A lone arginine stands in a loop beside a patch of helices rich in leucine, at the site where a nanobody is modelled on the excreted virulence factor EspC from Micromonosporaceae. The sequence used may be just one domain of that protein.

Target: MATDSLDELSTAVLGPSGRLGEVIADAPRLTHSVQALECDRRALLAAMTARAAADRHAEEQLAQRLTAYRQRTADVLHQAYGVDLGGET

Starting nanobody: QVQLQESGGGLVQAGGSLRLSCAASGNNFSTKPMGWYRQAPGKEREFVAAINGAGDTHYADSVKGRFTISRDNAKNTVYLQMNSLKPEDTAVYYCASLFTSYWGQGTQVTVSS

Structure prediction before any mutation:
């Protein structure tokens, strides 16, 4: 949680996905990657809404998972469109 | 002492609408992700809706399209607009932050058939 709080990281799964929703149509080769991200997004939303950050260790784990999800989303968008989308890469 | 105060509950006929409010006292609640939860008699408390400081939202499947969560950060207040209410929506509704463990007192919503 050094520079990004859970509040800020929650945008990765609560916020708009940018162009991720268009990737399957625009870059069909990435379909499996997008589907895996959608699955992870649902799992992270479930963890957040169950209030899974009940202690410091669980909070750190959730922050690490959100950070990784954000990075993987940026990587897929870069592979699809060849540019750095947003400020999260 | 009280950090979250729910209001706006009541008795309403099926198909009707209610708007719940959650007034937060204390620091920094305007930037925290907030949620509504509900507990019906004999059931476990369940998630209803969430909103973060930027206004992004998420809803339980059972309420999508009928309920709208919103926030007014200047007033430290979160709202739940409940439309097309069903008897199954009868519960005590609680406001809570997603990343802390405390709950408000709740407000009763009763939907008669």
């Amino acid at each position: 949680m050094a520079t990004d709080s859970l509040d800020e990281l929650s945008t990765a799964v609560l916020g708009p996905s940018g162009r991720l929703g268009e990737v399957i149509a625009d870059a069909p080769r990435l379909t499996h990657s997008v589907q895996a991200l959608e699955c992870d997004r649902r799992a992270l939303l479930a963890a957040m809404t169950a209030r899974a950050a009940a202690d410091r260790h669980a909070e750190e784990q959730l922050a690490q998972r959100l950070t990784a999800y954000r990075q993987r989303t940026a990587d897929v968008l870069h592979q699809a469109y060849g540019v750095d989308l947003g400020g999260e890469t | 002492q009280v950090q979250l105060q729910e209001s706006g509950g009541g008795l309403v006929q099926a198909g009707g609408s209610l708007r719940l409010s959650c007034a937060a006292s204390g620091n920094n609640f305007s930037t925290k992700p907030m949620g509504w939860y509900r507990q019906a008699p004999g059931k476990e408390r369940e998630f209803v809706a969430a909103i973060n400081g930027a206004g992004d939202t998420h809803y339980a499947d059972s309420v999508k399209g009928r309920f709208t969560i919103s926030r007014d950060n200047a007033k430290n207040t979160v709202y739940l607009q409940m439309n097309s209410l069903k008897p199954e929506d009868t519960a005590v509704y609680y406001c809570a932050s997603l990343f802390t463990s405390y709950w408000g007192q709740g407000t009763q919503v009763t939907v008669s058939s």

Every structure and outcome here is computed, with each design judged at its predicted interface, and nothing is measured. Residues are numbered sequentially along each chain, without an antibody numbering scheme.

At the start, the binder's Pro33 in CDR1 rests against the target's Asp7. In CDR2, Asn52 and Asp56 meet target Leu14, and His58 meets Leu45. Framework residues Tyr37 and Phe47 engage target Thr49, while Phe99 in CDR3 lies against target Leu6, Met48 and Leu62. Each step edits the working design, meaning the best nanobody so far.

Q: What does G53P/T100S do, with one edit in CDR2 and one in CDR3?

A: The modelled interface improves, and both edits enter the working design. Binder position 53 has no lasting target contact as either glycine or proline, though proline may stiffen the loop. Thr100 only grazes the target's Arg51, whereas Ser100 makes a backbone hydrogen bond with it. Since the edits arrive together, neither can take the credit.

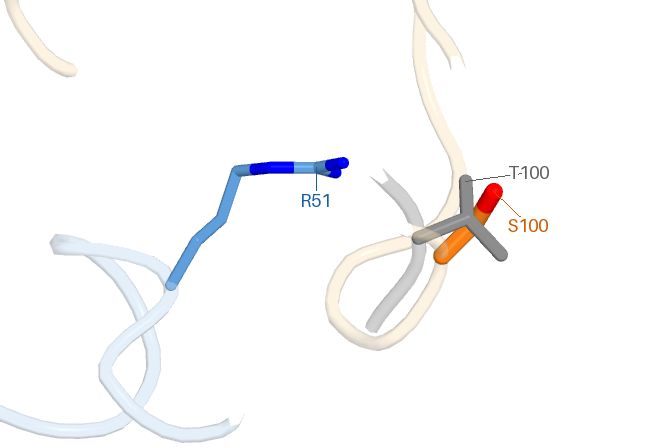
T100S beside target Arg51, with the old side chain in gray, the new one in orange and target residues in blue. Each close-up shows one of several predicted models, with close polar atoms joined by dashes; the text follows the consensus of the predictions, so the two can differ.

Q: How does D56T/Y102F fare, again pairing CDR2 with CDR3?

A: The modelled interface deteriorates sharply, and the pair is dropped. Binder Asp56 lies against target Leu14 and Gly15, and Tyr102 brushes Arg51. The edits remove a charge and a hydroxyl, but the variant cannot be placed reliably, so the contacts do not show which loss matters.

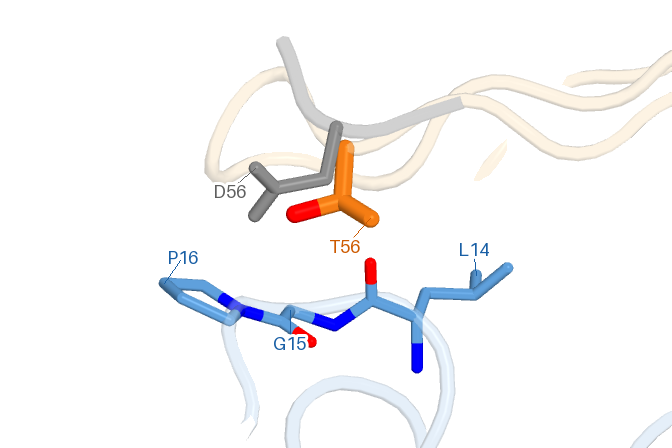
D56T, overlaid on the earlier design's pose, near target Leu14, Gly15 and Pro16.

Q: What follows from P33R in CDR1?

A: A large deterioration of the modelled interface follows, so Pro33 stays. The proline touches target Asp7, which might seem a natural partner for arginine, yet no dependable binding pose emerges. The target's Leu14 and Met48 are also close, and a charged group may be poorly accommodated between them.

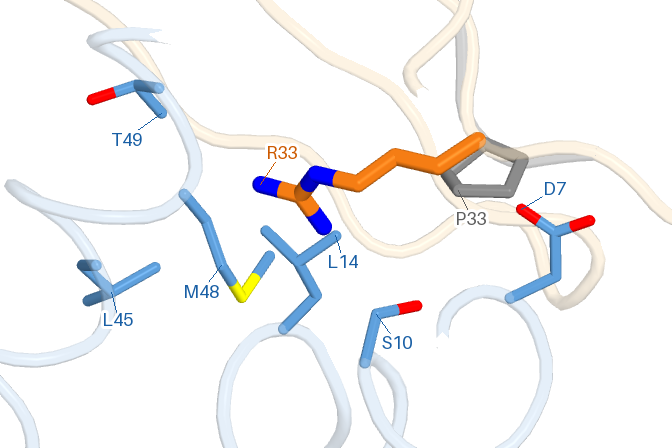
P33R, overlaid on the earlier design's pose, among target Asp7, Ser10, Leu14 and Met48.

Q: What happens with N52R/F99L, in CDR2 and CDR3?

A: The modelled interface deteriorates severely, and neither edit is kept. In the working design, Asn52 meets target Leu14, while Phe99 spans target Leu6, Asp7, Ser10, Met48 and Leu62. The variant has no trustworthy pose. Either a bulky charge beside Leu14 or the loss of the broad ring could be responsible.

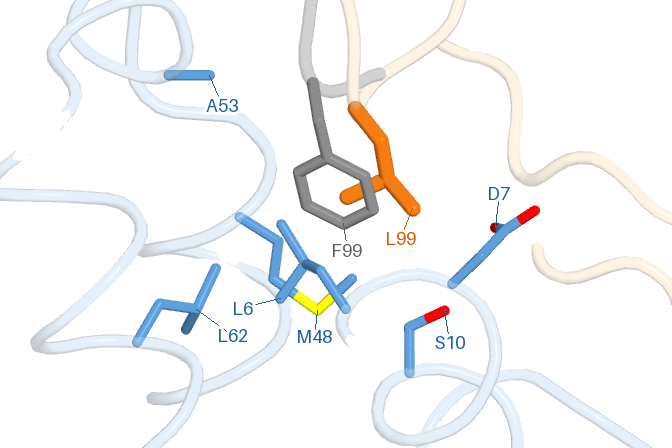
F99L with target Leu6, Asp7, Ser10, Met48 and Leu62.

Q: Where does K32Y, in CDR1, take the design?

A: It makes the modelled interface deteriorate steeply and is set aside. Binder Lys32 forms a salt bridge with target Asp7, which a neutral tyrosine cannot reproduce. The lost charge pair or the large ring may be the cause, but the variant's placement is too uncertain to tell.

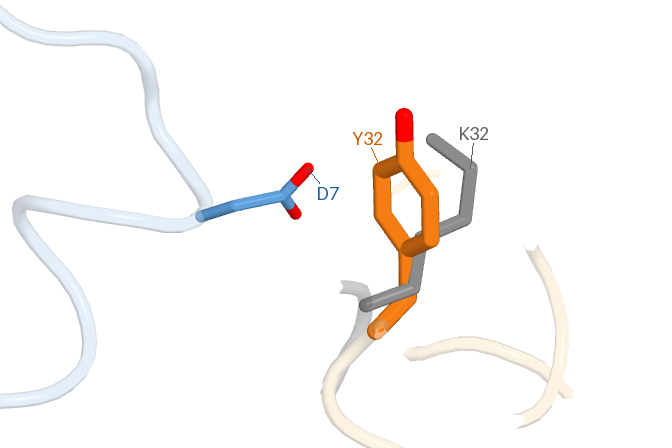
K32Y next to target Asp7.

Q: What is the effect of P33M in CDR1?

A: The modelled interface improves, and Met33 joins the working design. Where proline simply rests on target Asp7, methionine makes a backbone hydrogen bond with it and reaches target Leu14 and Met48. Nearby, binder Asn52 gains a hydrogen bond to target Ser10, while Phe99 loses touch with that serine.

Unlike proline, methionine has a backbone NH to donate, and its flexible, nonpolar side chain suits a hydrophobic surface. Arginine also offers length and an NH, so the difference probably lies in methionine's uncharged, greasy tip.

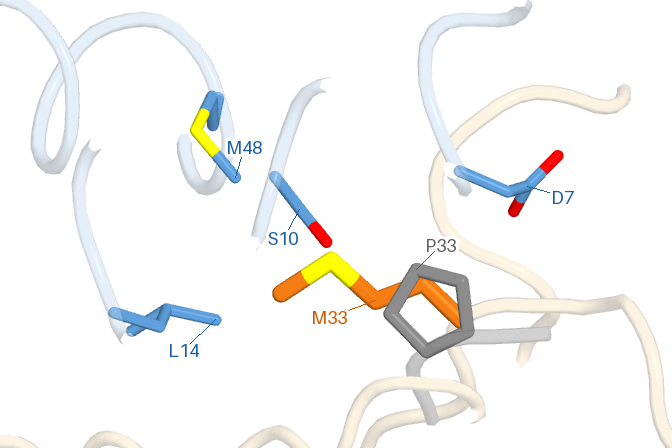
P33M among target Asp7, Ser10, Leu14 and Met48.

Q: How does the design respond to A96E at the base of CDR3?

A: Its modelled interface deteriorates greatly, and Ala96 remains. The alanine makes only glancing contact with target Arg51. Glutamate could in principle pair with that arginine, but the variant finds no convincing pose. This position may lack room for a larger, charged side chain.

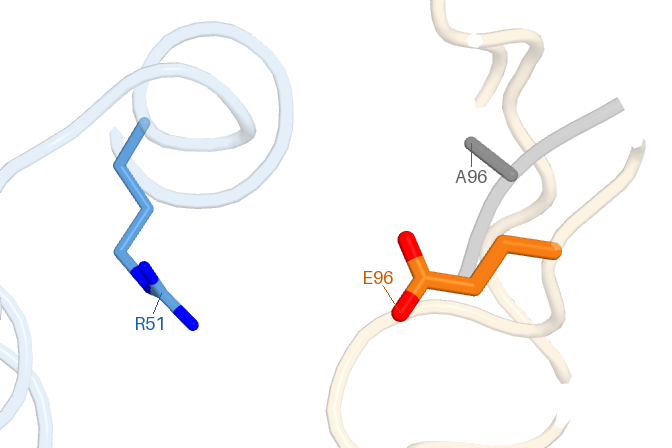
A96E near target Arg51.

Q: What does F99L do on its own in CDR3?

A: The modelled interface deteriorates, so Phe99 is retained. Both residues contact target Leu6 and Asp7, but leucine gives up Met48 and meets Arg51 instead. Binder Leu98 also picks up target Thr49, without making up the difference. The aromatic ring apparently covers the nonpolar surface from Leu6 to Met48 better than the smaller leucine can.

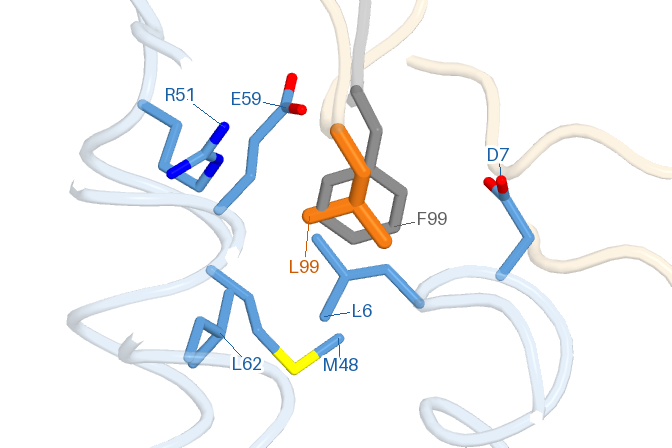
F99L with target Leu6, Asp7, Met48 and Arg51.

Q: What comes of N52M in CDR2?

A: The modelled interface deteriorates heavily, and the edit is discarded. Binder Asn52 hydrogen-bonds to target Ser10 while lying against Leu14, and with methionine there is no reliable pose. Methionine could suit the leucine, but it is longer and lacks the amide, which suggests a need for a compact polar group here.

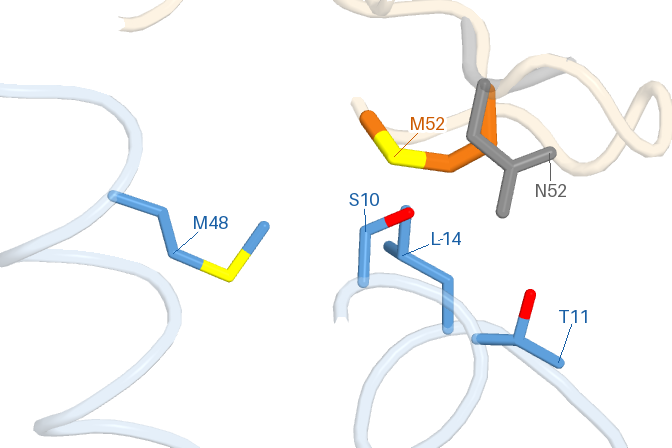
N52M, overlaid on the earlier design's pose, near target Ser10, Thr11, Leu14 and Met48.

Q: And N52L/S97G, in CDR2 and CDR3?

A: The deterioration of the modelled interface is large, and both edits are left behind. Leucine is close to asparagine in size but cannot replace its hydrogen bond to target Ser10. Binder Ser97 has a backbone hydrogen bond with target Arg51, and glycine may loosen that stretch of loop. With no credible pose and two edits, the cause stays open, though the result fits a polar requirement at position 52.

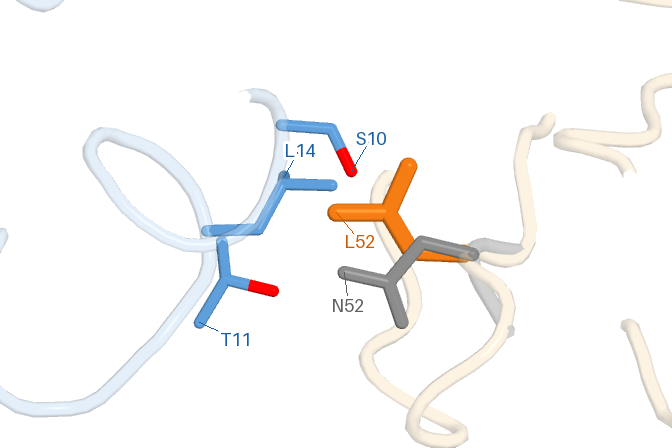
N52L, overlaid on the earlier design's pose, near target Ser10, Thr11 and Leu14.

Q: What does D56Y bring to CDR2?

A: It improves the modelled interface and is carried forward. By now binder Asp56 touches only target Leu14, whereas tyrosine spreads across Thr11, Leu14, Gly15 and Pro16. A flat ring is well suited to lying over glycine and proline where a helix gives way to a loop, and that coverage probably explains the gain. The aspartate's charge is evidently dispensable.

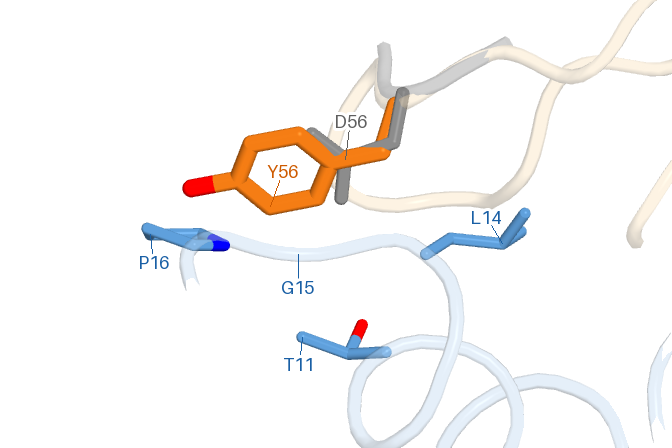
D56Y with target Thr11, Leu14, Gly15 and Pro16.

Q: How does L98V/S100T play out in CDR3?

A: The modelled interface is essentially unchanged, and the working design stands. Binder Leu98 leans on target Thr49, and Ser100 no longer has a persistent contact. In the variant, Val98 and Thr100 each form a backbone hydrogen bond with target Arg51. Those bonds may merely offset the lost contact with Thr49.

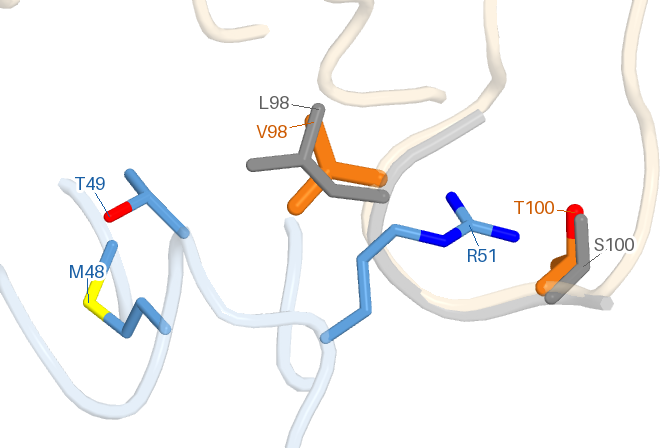
L98V/S100T near target Met48, Thr49 and Arg51.

Q: What about S100L in CDR3?

A: The modelled interface holds level, and Ser100 stays. Neither serine nor leucine keeps a contact with the target, so the added hydrophobic bulk seems to have nothing to cover.

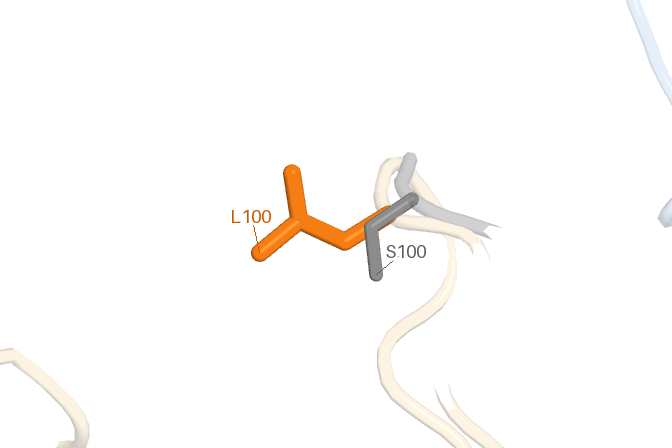
S100L, with no target residue near enough to be drawn.

Q: What results from F99S in CDR3?

A: The modelled interface deteriorates, and the phenylalanine is kept. Its ring contacts target Leu6, Asp7 and Met48, while serine only skims Asp7 and Glu59. As with leucine, the Met48 contact disappears, which supports the idea that this position needs a broad nonpolar side chain.

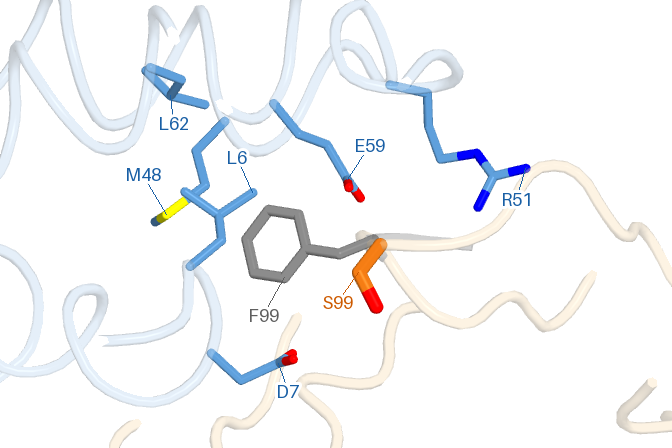
F99S with target Leu6, Asp7, Met48 and Glu59.

Q: What happens when CDR3 takes S101R?

A: Little changes in the modelled interface, and the edit is not adopted. Binder Ser101 has no regular partner on the target, and arginine makes only light contact with target Arg51 and Ala54. It probably remains mostly in solvent, where a charge is easily tolerated.

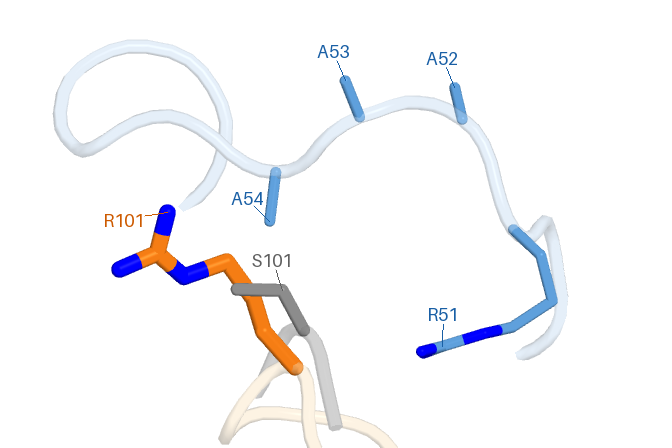
S101R near target Arg51, Ala52, Ala53 and Ala54.

Q: And S101M at the same position?

A: The modelled interface deteriorates a great deal, so Ser101 remains. Methionine settles against target Ala54, adding a contact that serine lacks. The contacts do not explain the loss, and length alone is an unlikely cause because arginine is tolerated.

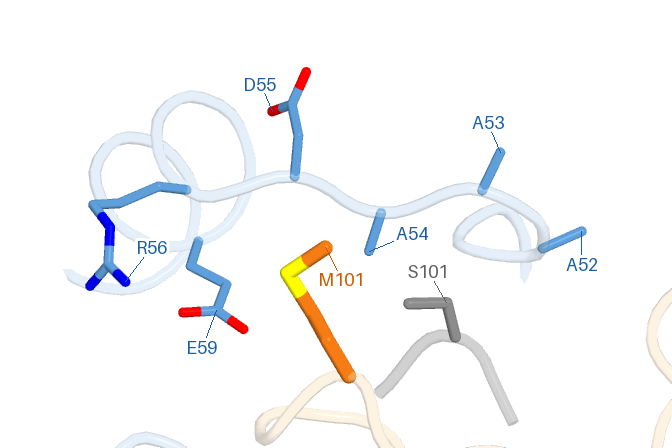
S101M near target Ala53, Ala54, Asp55 and Glu59.

Q: How does K32H fare in CDR1?

A: The modelled interface stays about the same, and Lys32 is retained. In this working design the lysine only grazes target Asp7, and histidine does likewise. A full positive charge seems unnecessary here, although tyrosine was tried when the salt bridge was present, so the two steps are not directly comparable.

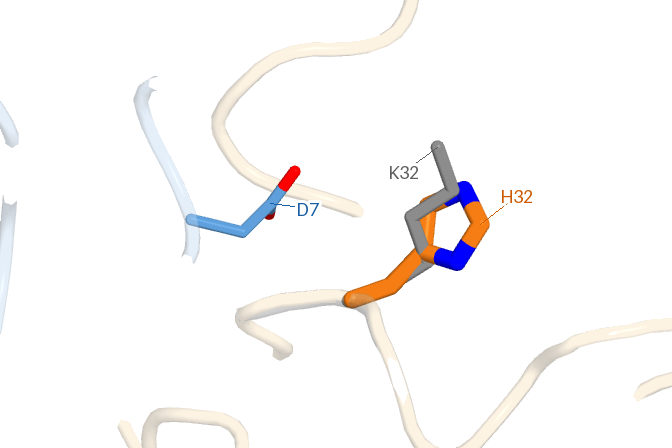
K32H next to target Asp7.

The best design overall carries P33M/G53P/D56Y/T100S. Its modelled interface is greatly improved over the start, though the prediction is only moderately confident.

Final nanobody: QVQLQESGGGLVQAGGSLRLSCAASGNNFSTKMMGWYRQAPGKEREFVAAINPAGYTHYADSVKGRFTISRDNAKNTVYLQMNSLKPEDTAVYYCASLFSSYWGQGTQVTVSS

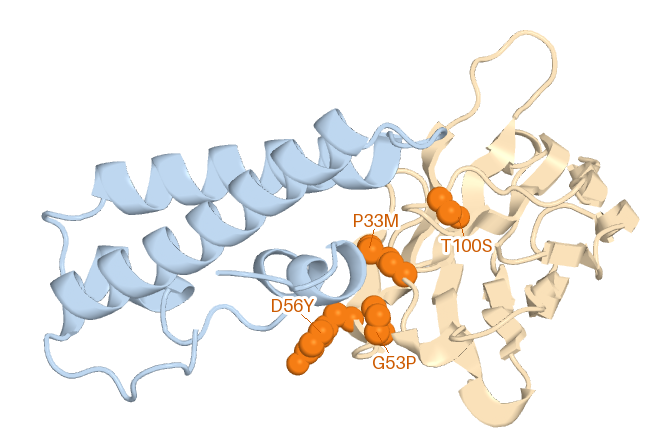
The whole final complex, with the target in pale blue, the binder in pale orange and side chains that differ from the start as orange spheres.

On this target, the predictions favor broad, uncharged side chains over the nonpolar surface, with hydrogen bonds alongside. Binder position 33 suits a flexible hydrophobic residue such as methionine, reaching target Leu14 and Met48 while making a backbone hydrogen bond with Asp7. Position 99 favors phenylalanine across target Leu6 and Met48, and position 56 favors tyrosine over target Thr11, Leu14, Gly15 and Pro16. Among these, position 52 favors a small polar residue, with asparagine bonding to target Ser10 and Thr11 in the final model.

Around that core, binder Tyr37 hydrogen-bonds to the backbone of target Thr49, which Phe47 and Leu98 also contact. His58 covers target Leu14 and Leu45, and Pro53 now rests against Asp7. None of these has its contribution tested alone. Position 100 tolerates several side chains, and extra contacts with target Arg51 bring no clear benefit by themselves.

The predictions argue against shrinking Phe99, making position 52 hydrophobic, or placing tyrosine at 32 or methionine at 101. They also disfavor arginine at 33 and glutamate at 96, even though the target offers an opposite charge near each.